The target is the conjugal transfer protein TraR from Nitrospirota. Its site consists of two helical stretches and the loop between them, where leucine, methionine and alanine side chains lie among charged and polar ones.

Target sequence: MKKTERKKLAEKIAFEIDEVKRHITLMEEAAKLLSPECSSGRSSRKEMIRAKSTSEGELRSAKVRINKLERALKKIDAPDFGICFICEQAIPVARLMEMPETTRCIKCEDE

The starting design is a helical minibinder of 75 residues: SAAFDLDRMEDRDLDELARMLLKLLKEIIEKNPDAAKDFAAKAIRLISTFVSGNRDERKAALKEMEKLIEALESQ

Predicted complex (target, then binder):
Amino acid sequence: MKKTERKKLAEKIAFEIDEVKRHITLMEEAAKLLSPECSSGRSSRKEMIRAKSTSEGELRSAKVRINKLERALKKIDAPDFGICFICEQAIPVARLMEMPETTRCIKCEDE
Amino acid sequence: SAAFDLDRMEDRDLDELARMLLKLLKEIIEKNPDAAKDFAAKAIRLISTFVSGNRDERKAALKEMEKLIEALESQ
Repeated sequence: MKKTERKKLAEKIAFEIDEVKRHITLMEEAAKLLSPECSSGRSSRKEMIRAKSTSEGELRSAKVRINKLERALKKIDAPDFGICFICEQAIPVARLMEMPETTRCIKCEDE
Repeated sequence: SAAFDLDRMEDRDLDELARMLLKLLKEIIEKNPDAAKDFAAKAIRLISTFVSGNRDERKAALKEMEKLIEALESQ
């Protein structure tokens, strides 16, 4: 992987981390509207339960995404970054831009 | 309605607008807690749509948040 491509990917990963963090903050602030201390739960109890469950699932998915991106960013300078673990071929930059946490090329992922 | 020029805004600017609208909504709900009961779940769904949606869905969610705020202010 070229040095300039590695820098570009690192910047894209950092940009996405910042974006996902902003979205986590939005979801956390919105979830506070359903707090029992805010007395928001009386007449639409079923709707509140559904909204809380959906919000919790989305928060968990976003935090998983953050962890994957942060791990990729920590590994981006490693000599084996962007190299398929199975076939040792370079993983295409386009795939790394879309899924920076991947350790396998598309061919090896499918088996 | 006081429409921002959403079509010219970058995604980061849309995120900031969402944050500002949510903050305003929370302040209105804190002043009128009884009015909040039917709007809190809707606000969460709008934020969920905004976070997970494409650009058109994100803009639509922001417009719906503005309508929600206007409805609460008119009560």

All structures and outcomes described here are computed, and none has been verified by measurement. Each step modifies the working design, the best binder so far, and its substitutions are carried forward only where stated. Residues belong to the binder unless identified as the target's.

The first step, Arg19→Glu, reverses the charge of a residue in the first helix that rests against target Leu26. The binder's predicted affinity holds about steady, and arginine stays. Glutamate rests against the same leucine, which suggests that this contact depends on the carbon stem of the side chain more than on its charge.

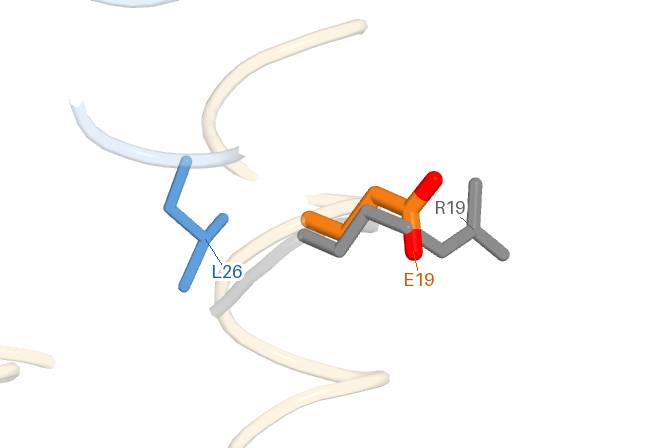
Arg19→Glu beside target Leu26, with the old side chain in gray, the new one in orange and target residues in blue. Each close-up shows one of several predicted models, with close polar atoms joined by dashes; the description keeps to bonds found in a majority of the models.

Arg19→Asp, Ile29→Arg and Lys37→Phe come together. Arg19 lies on target Leu26 and Ile29 on target Leu33, while Lys37 grazes target Ser39 and Ser40. Following these substitutions, the binder is predicted to bind far more weakly. No reliable bound arrangement emerges, so crowding of the target loop by arginine or phenylalanine is only a possible cause.

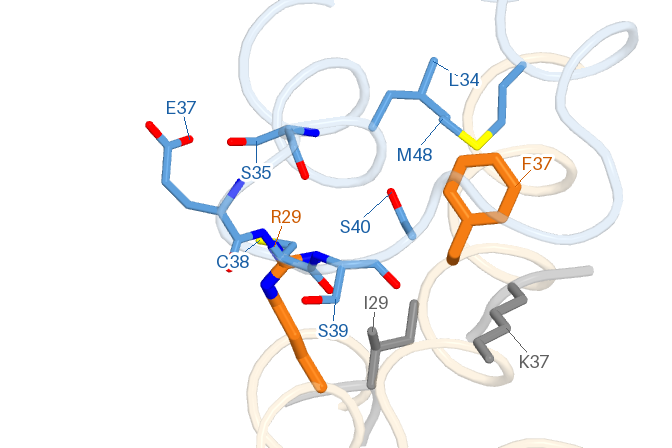
Lys37→Phe and Ile29→Arg, overlaid on the working design's pose, near target Leu34, Cys38, Ser39 and Ser40.

Lys37→Ala shortens the lysine beside those loop serines, and Arg58→Lys alters a third-helix residue that just reaches target His23. The pair yields a binder expected to grip the target more firmly, and both enter the working design. Ala37 lightly touches target Cys38, Ser44 and Met48, and Lys58 still skims target His23. Packing is actually lost between Leu22 and target Leu26, and between Ile29 and target Leu33. The contacts do not explain the gain, though a small residue may fit more easily beside the loop.

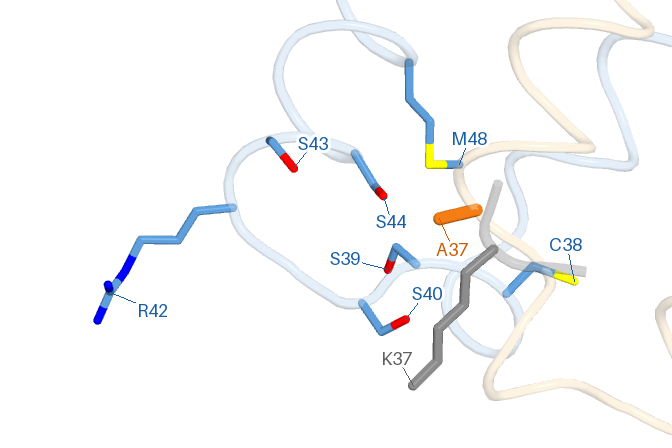
Lys37→Ala among target Cys38, Ser39, Ser40, Ser44 and Met48.

The next step combines Ile29→Trp, Arg45→Thr and Val51→Ser. Ile29 now only brushes target Leu33 and Cys38, Arg45 forms a salt bridge with target Glu47, and Val51 sits against target His23 and Met27. Computed affinity drops sharply, and the variant cannot be placed with confidence. Added bulk, a lost ion pair and a lost nonpolar contact could each contribute.

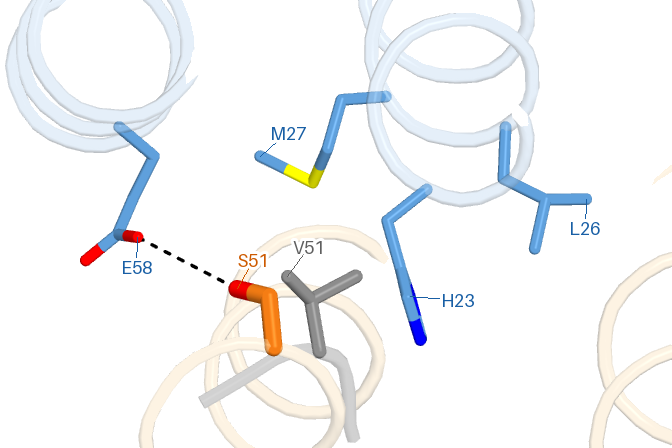
Val51→Ser near target His23, Leu26, Met27 and Glu58.

Arg12→Trp, Arg45→Leu and Ser48→Lys replace three polar residues. Arg12 lies against the like-charged target Arg22, Arg45 pairs with target Glu47, and Ser48 hydrogen-bonds to target Glu58. The prediction is a much worse binder. With no dependable structure for the complex, the loss cannot be traced to one substitution.

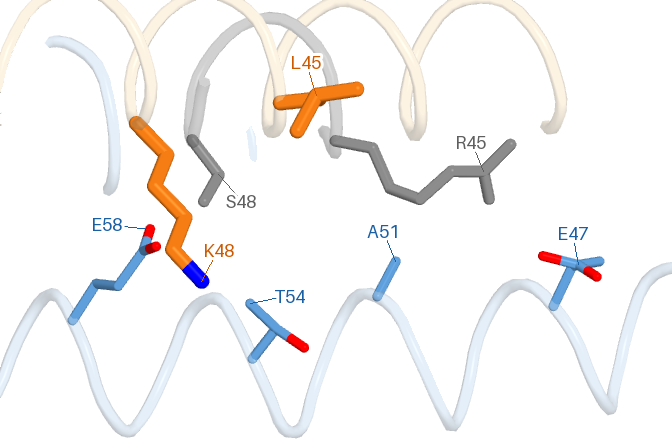
Ser48→Lys and Arg45→Leu, overlaid on the working design's pose, near target Glu47, Ala51, Thr54 and Glu58.

Val51→Ser returns, now with Asp34→Ala. Asp34 has no consistent partner, whereas Val51 covers target His23 and Met27. With the binder so modified, predicted affinity falls steeply. Ala34 grazes target Ser40. Ser51 gains a hydrogen bond to target His23 but leaves target Met27, and Asp15 loses its own bond to that histidine. Removing valine's nonpolar surface is the likelier cause, although it is not tested alone.

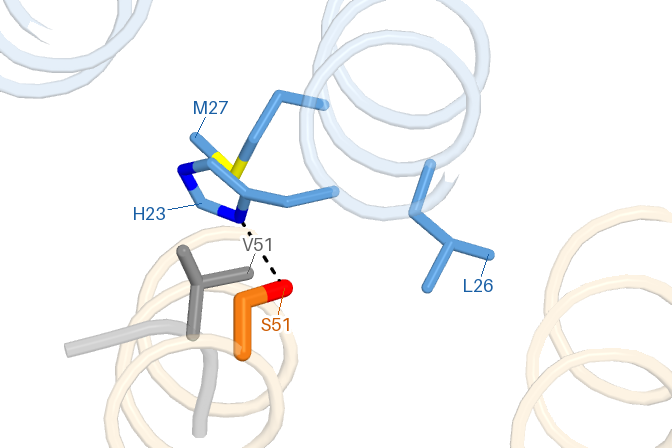
Val51→Ser beside target His23, Leu26 and Met27.

Ala18→Tyr, Leu22→Thr and Ile44→Leu act on the middle of the interface. Ala18 meets target Leu26, Leu22 meets target Glu29 and Ala30, and Ile44 nestles among target Ala30, Leu34 and Ala51. After this step, modelled binding is far weaker and its geometry uncertain. A tyrosine ring may not fit where a methyl group sat, but the other changes of shape may matter too.

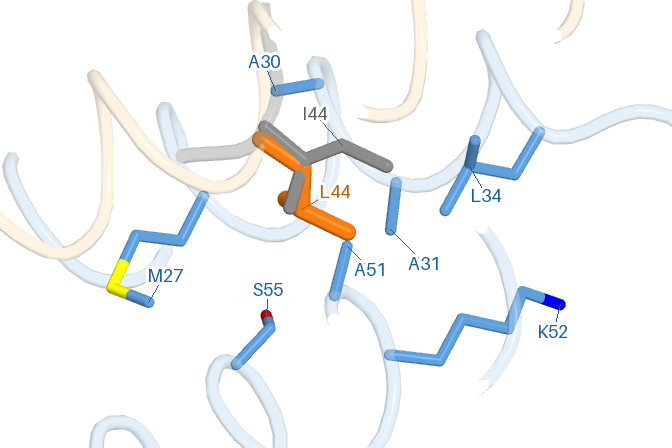
Ile44→Leu among target Ala30, Leu34, Ala51 and Ser55.

Asp15→Asn removes the charge from a residue that forms a salt bridge with target Arg22 and a hydrogen bond with target His23. It yields a binder predicted to hold the target far less firmly. Asn15 makes only glancing contact with both, and Arg12 also comes away from target Arg22. Since the two side chains are nearly equal in size, the carboxylate itself appears to anchor this end of the interface.

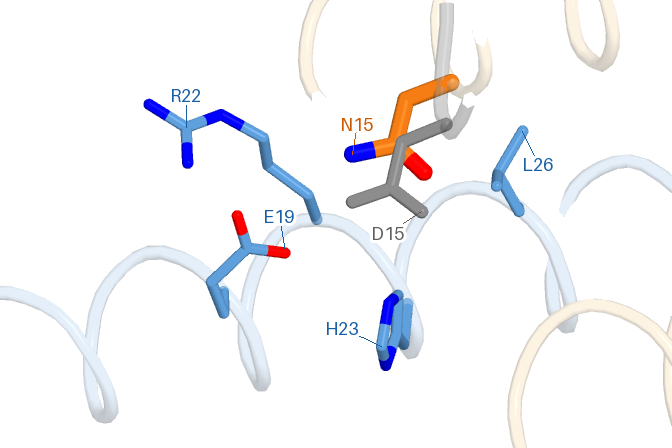
Asp15→Asn facing target Glu19, Arg22, His23 and Leu26.

Arg12→Lys, Ile29→Thr and Arg45→Tyr change, respectively, a neighbor of target Arg22, a light contact with target Leu33 and Cys38, and the partner of target Glu47. Computed affinity is greatly decreased relative to the working design. Neither Lys12 nor Tyr45 finds a steady contact, and Thr29 only skims target Leu33. The binder shifts, drawing Arg19 and Phe50 off target Leu26 and Ile47 off target Ala30, so changes at the rim may be disturbing the center.

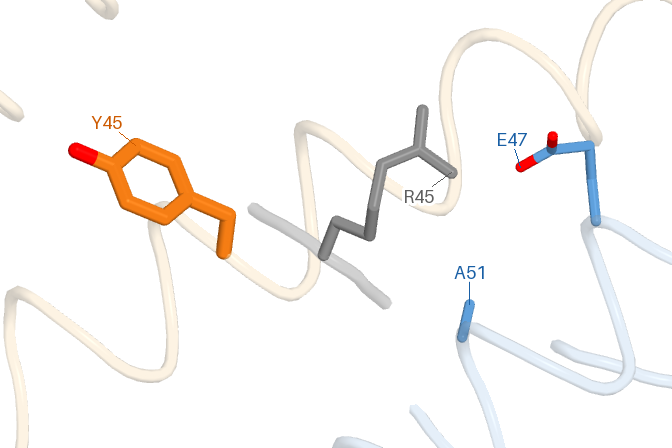
Arg45→Tyr near target Glu47 and Ala51.

Ala40→Gly deletes a methyl group that rests on target Leu33. The change is predicted to be about neutral and is not kept. Glycine scarcely reaches the leucine, but Ile29 closes onto it, perhaps in compensation.

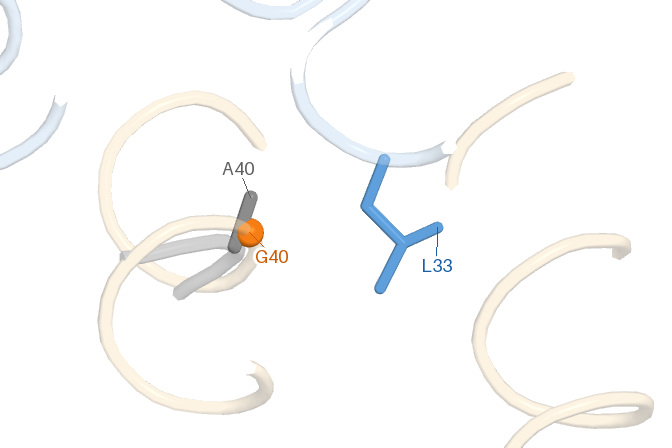
Ala40→Gly beside target Leu33.

Ala36→Lys, Ile47→Ser and Ser52→Ala follow. Ala36 and Ser52 lightly touch target Cys38 and Glu58, respectively, while Ile47 spans target Leu26, Met27 and Ala30. Through these substitutions, expected affinity falls a long way. Lys36 remains marginal, Ala52 has no steady partner, and Ser47 keeps only faint contact with target Leu26 and Ala30. The probable main cause is that a small hydroxyl side chain cannot cover this hydrophobic patch.

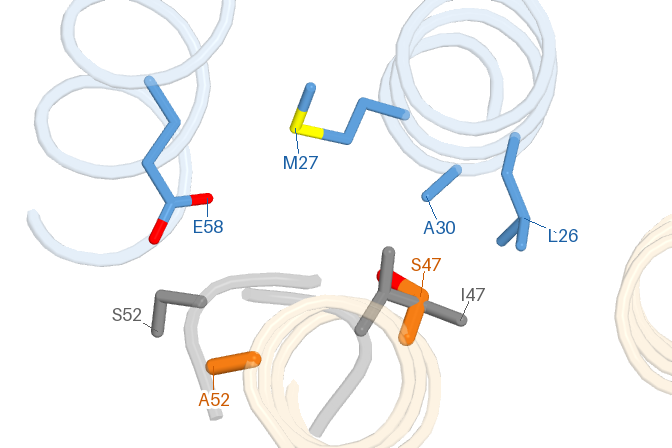
Ile47→Ser and Ser52→Ala with target Leu26, Met27, Ala30 and Glu58.

Ile44→Val trims one carbon from the residue lodged among target Ala30, Leu34 and Ala51. Following this substitution, the binder is predicted to bind more strongly, and Val44 joins the working design. Valine keeps the same partners, and Ile29 regains its packing against target Leu33. The smaller side chain, still β-branched, may let the helices settle closer.

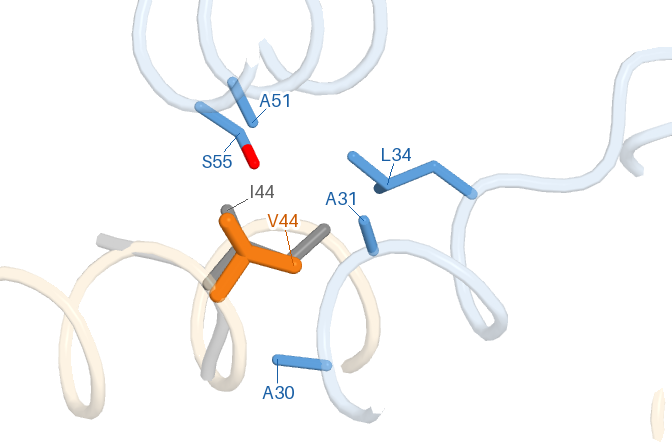
Ile44→Val among target Ala30, Ala31, Leu34, Ala51 and Ser55.

Ala37→Lys, Ala40→Leu and Val44→Trp enlarge three residues of the second helix. Ala37 brushes target Ser44 and Met48, Ala40 meets target Leu33, and Val44 fits among target Ala30, Leu34 and Ala51. The resulting binder has a far weaker predicted grip and no well-defined position on the target. Overfilling of a close-fitting surface is a reasonable inference.

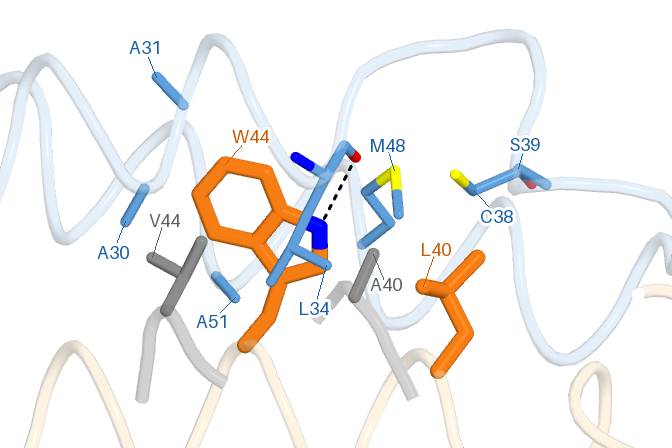
Val44→Trp and Ala40→Leu near target Ala30, Leu34, Cys38, Met48 and Ala51.

Ala40→Phe and Arg45→Phe put rings in place of the alanine on target Leu33 and an arginine that now only grazes target Glu47. Computed affinity is much decreased, and no trustworthy complex is obtained. Position 40 may lack room for a large residue, though neither enlargement there is tested alone.

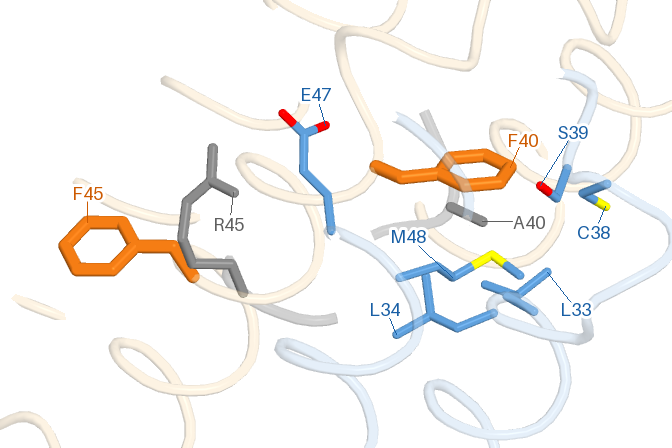
Ala40→Phe and Arg45→Phe near target Leu33, Leu34, Glu47 and Met48.

Asp38→Glu lengthens a residue hydrogen-bonded to target Ser44, while Ala40→Gly again removes the methyl on target Leu33. The prediction is a roughly neutral change, and the working design stands. Glu38 only brushes target Ser44, as Gly40 does target Leu33 and Leu34, so neither original contact seems essential.

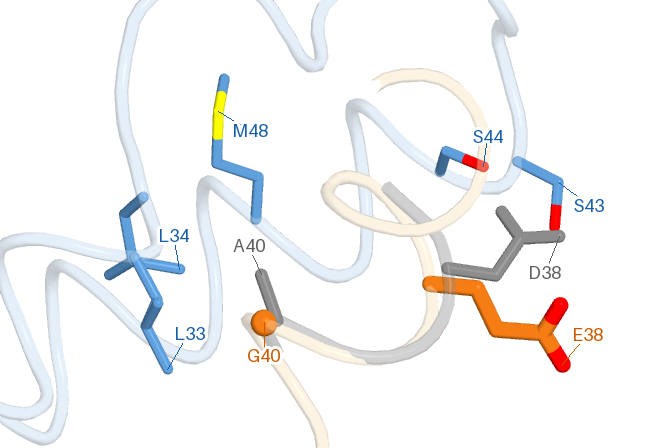
Asp38→Glu and Ala40→Gly with target Leu33, Leu34 and Ser44.

Arg19→His revisits the arginine lying on target Leu26. With this modification, modelled affinity stays about level, and arginine is retained. Histidine makes the same contact, as glutamate did, suggesting a tolerant position.

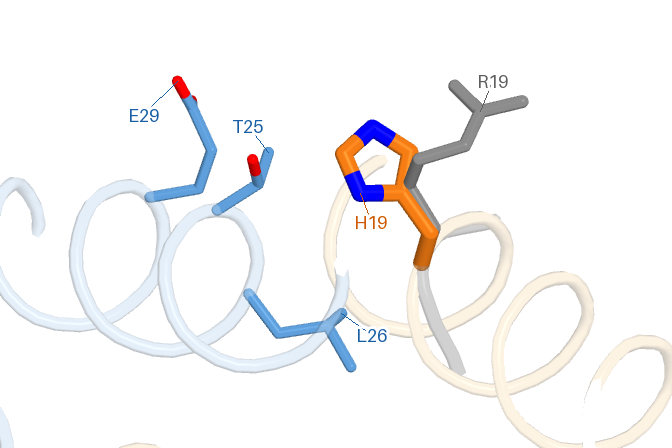
Arg19→His beside target Thr25, Leu26 and Glu29.

Ile29→Met, Ser48→Ala and Phe50→Tyr are made together. Ile29 contacts target Leu33, Ser48 hydrogen-bonds to target Glu58, and Phe50 leans on target Leu26. After this step the binder is expected to bind more strongly, and all three are carried forward. Met29 and Tyr50 keep their predecessors' partners, while Ala48 trades the hydrogen bond for packing against target Met27. That trade may extend the hydrophobic contact, and alanine favors a helix, but the credit cannot be divided.

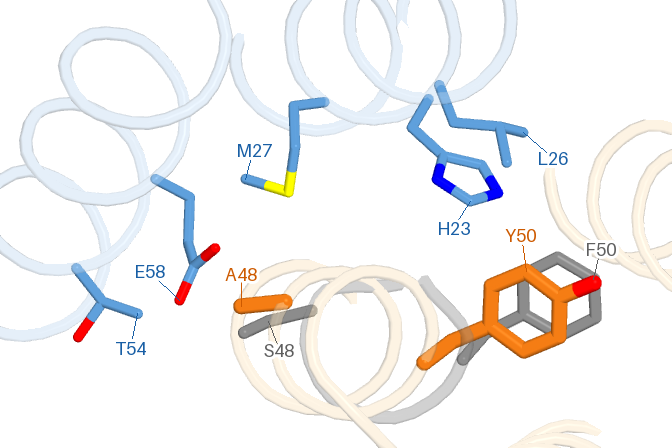
Ser48→Ala and Phe50→Tyr with target Leu26, Met27 and Glu58.

Asp15→Ile, Met29→Trp and Arg45→Val replace the partner of target Arg22 and His23, the methionine on target Leu33, and an arginine now resting on target Ala51. They yield a binder predicted to grip far less firmly. Trp29 reaches target Leu33 and Cys38, and Val45 stays on target Ala51, but Ile15 makes neither of aspartate's polar bonds. Asp11 takes these over, while Lys26 loses its salt bridge to target Glu29 and its contact with target Leu33. The result is consistent with a need for the carboxylate at position 15, though tryptophan may also displace Lys26.

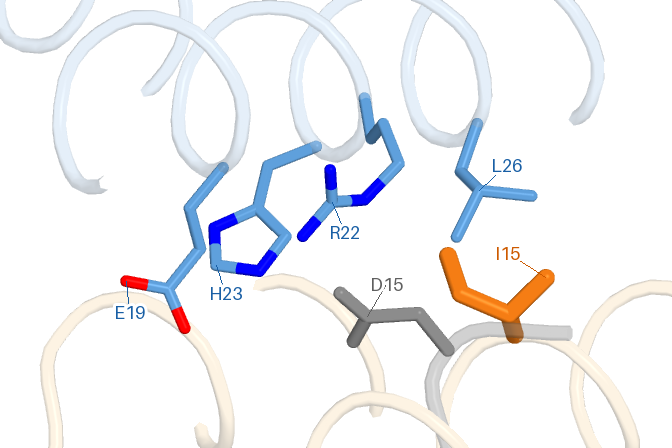
Asp15→Ile facing target Glu19, Arg22, His23 and Leu26.

Ala18→Glu, Tyr50→Phe and Ser52→Arg alter two residues lying on target Leu26 and a serine just within reach of target Glu58. Computed affinity is greatly reduced, and the binding mode is left unresolved. Phenylalanine served at position 50 in earlier designs, so suspicion falls on the new charges, particularly a glutamate pressed against leucine.

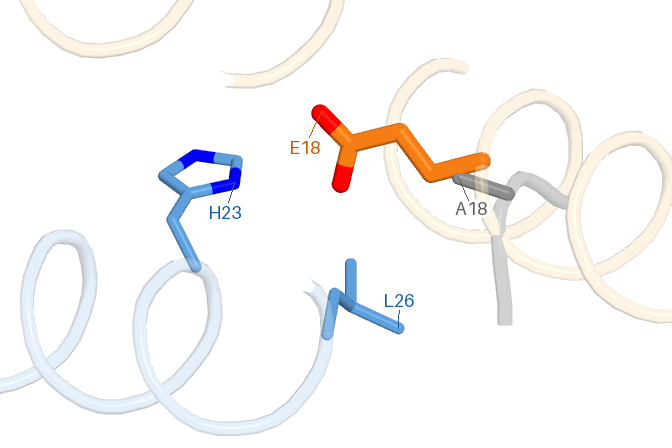
Ala18→Glu beside target His23 and Leu26.

The best design overall carries Ile29→Met, Lys37→Ala, Ile44→Val, Ser48→Ala, Phe50→Tyr and Arg58→Lys. It is predicted to bind far better than the starting design, with a confidently modelled interface.

Final sequence: SAAFDLDRMEDRDLDELARMLLKLLKEIMEKNPDAAADFAAKAVRLIATYVSGNRDEKKAALKEMEKLIEALESQ

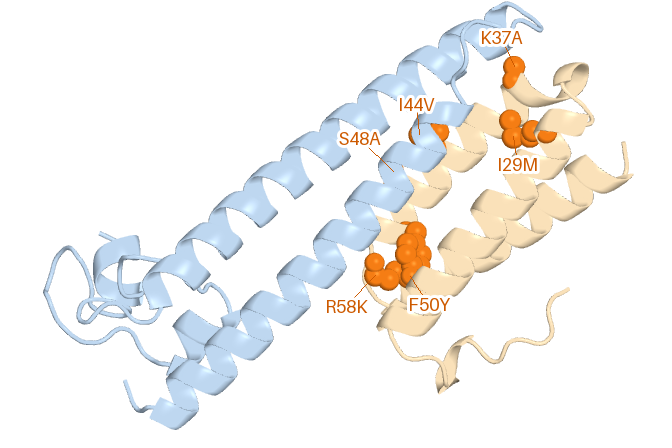
The whole final complex, with the target in pale blue, the binder in pale orange and side chains that differ from the start as orange spheres.

The predictions favor a close-fitting nonpolar face over target Leu26, Met27, Ala30, Leu33 and Leu34. Ala18, Leu22 and Met29 supply it from the first helix, and Ala40, Val44, Ile47, Ala48, Tyr50 and Val51 from the second. Beside this face, Asp15 engages target Arg22 and His23, and Lys26 pairs with target Glu29. The clearest preferences, each isolated by a single substitution, are aspartate over asparagine at position 15 and valine over isoleucine at 44. Position 19 accepts glutamate or histidine, and position 40 accepts glycine.

Less directly, the combined steps favor small residues at 18, 37, 40 and 48 and hydrophobic ones at 47 and 51. The changes to avoid, on these predictions, are neutralizing Asp15, putting serine or a new charge into the nonpolar face, and adding bulk where the second helix approaches the target loop.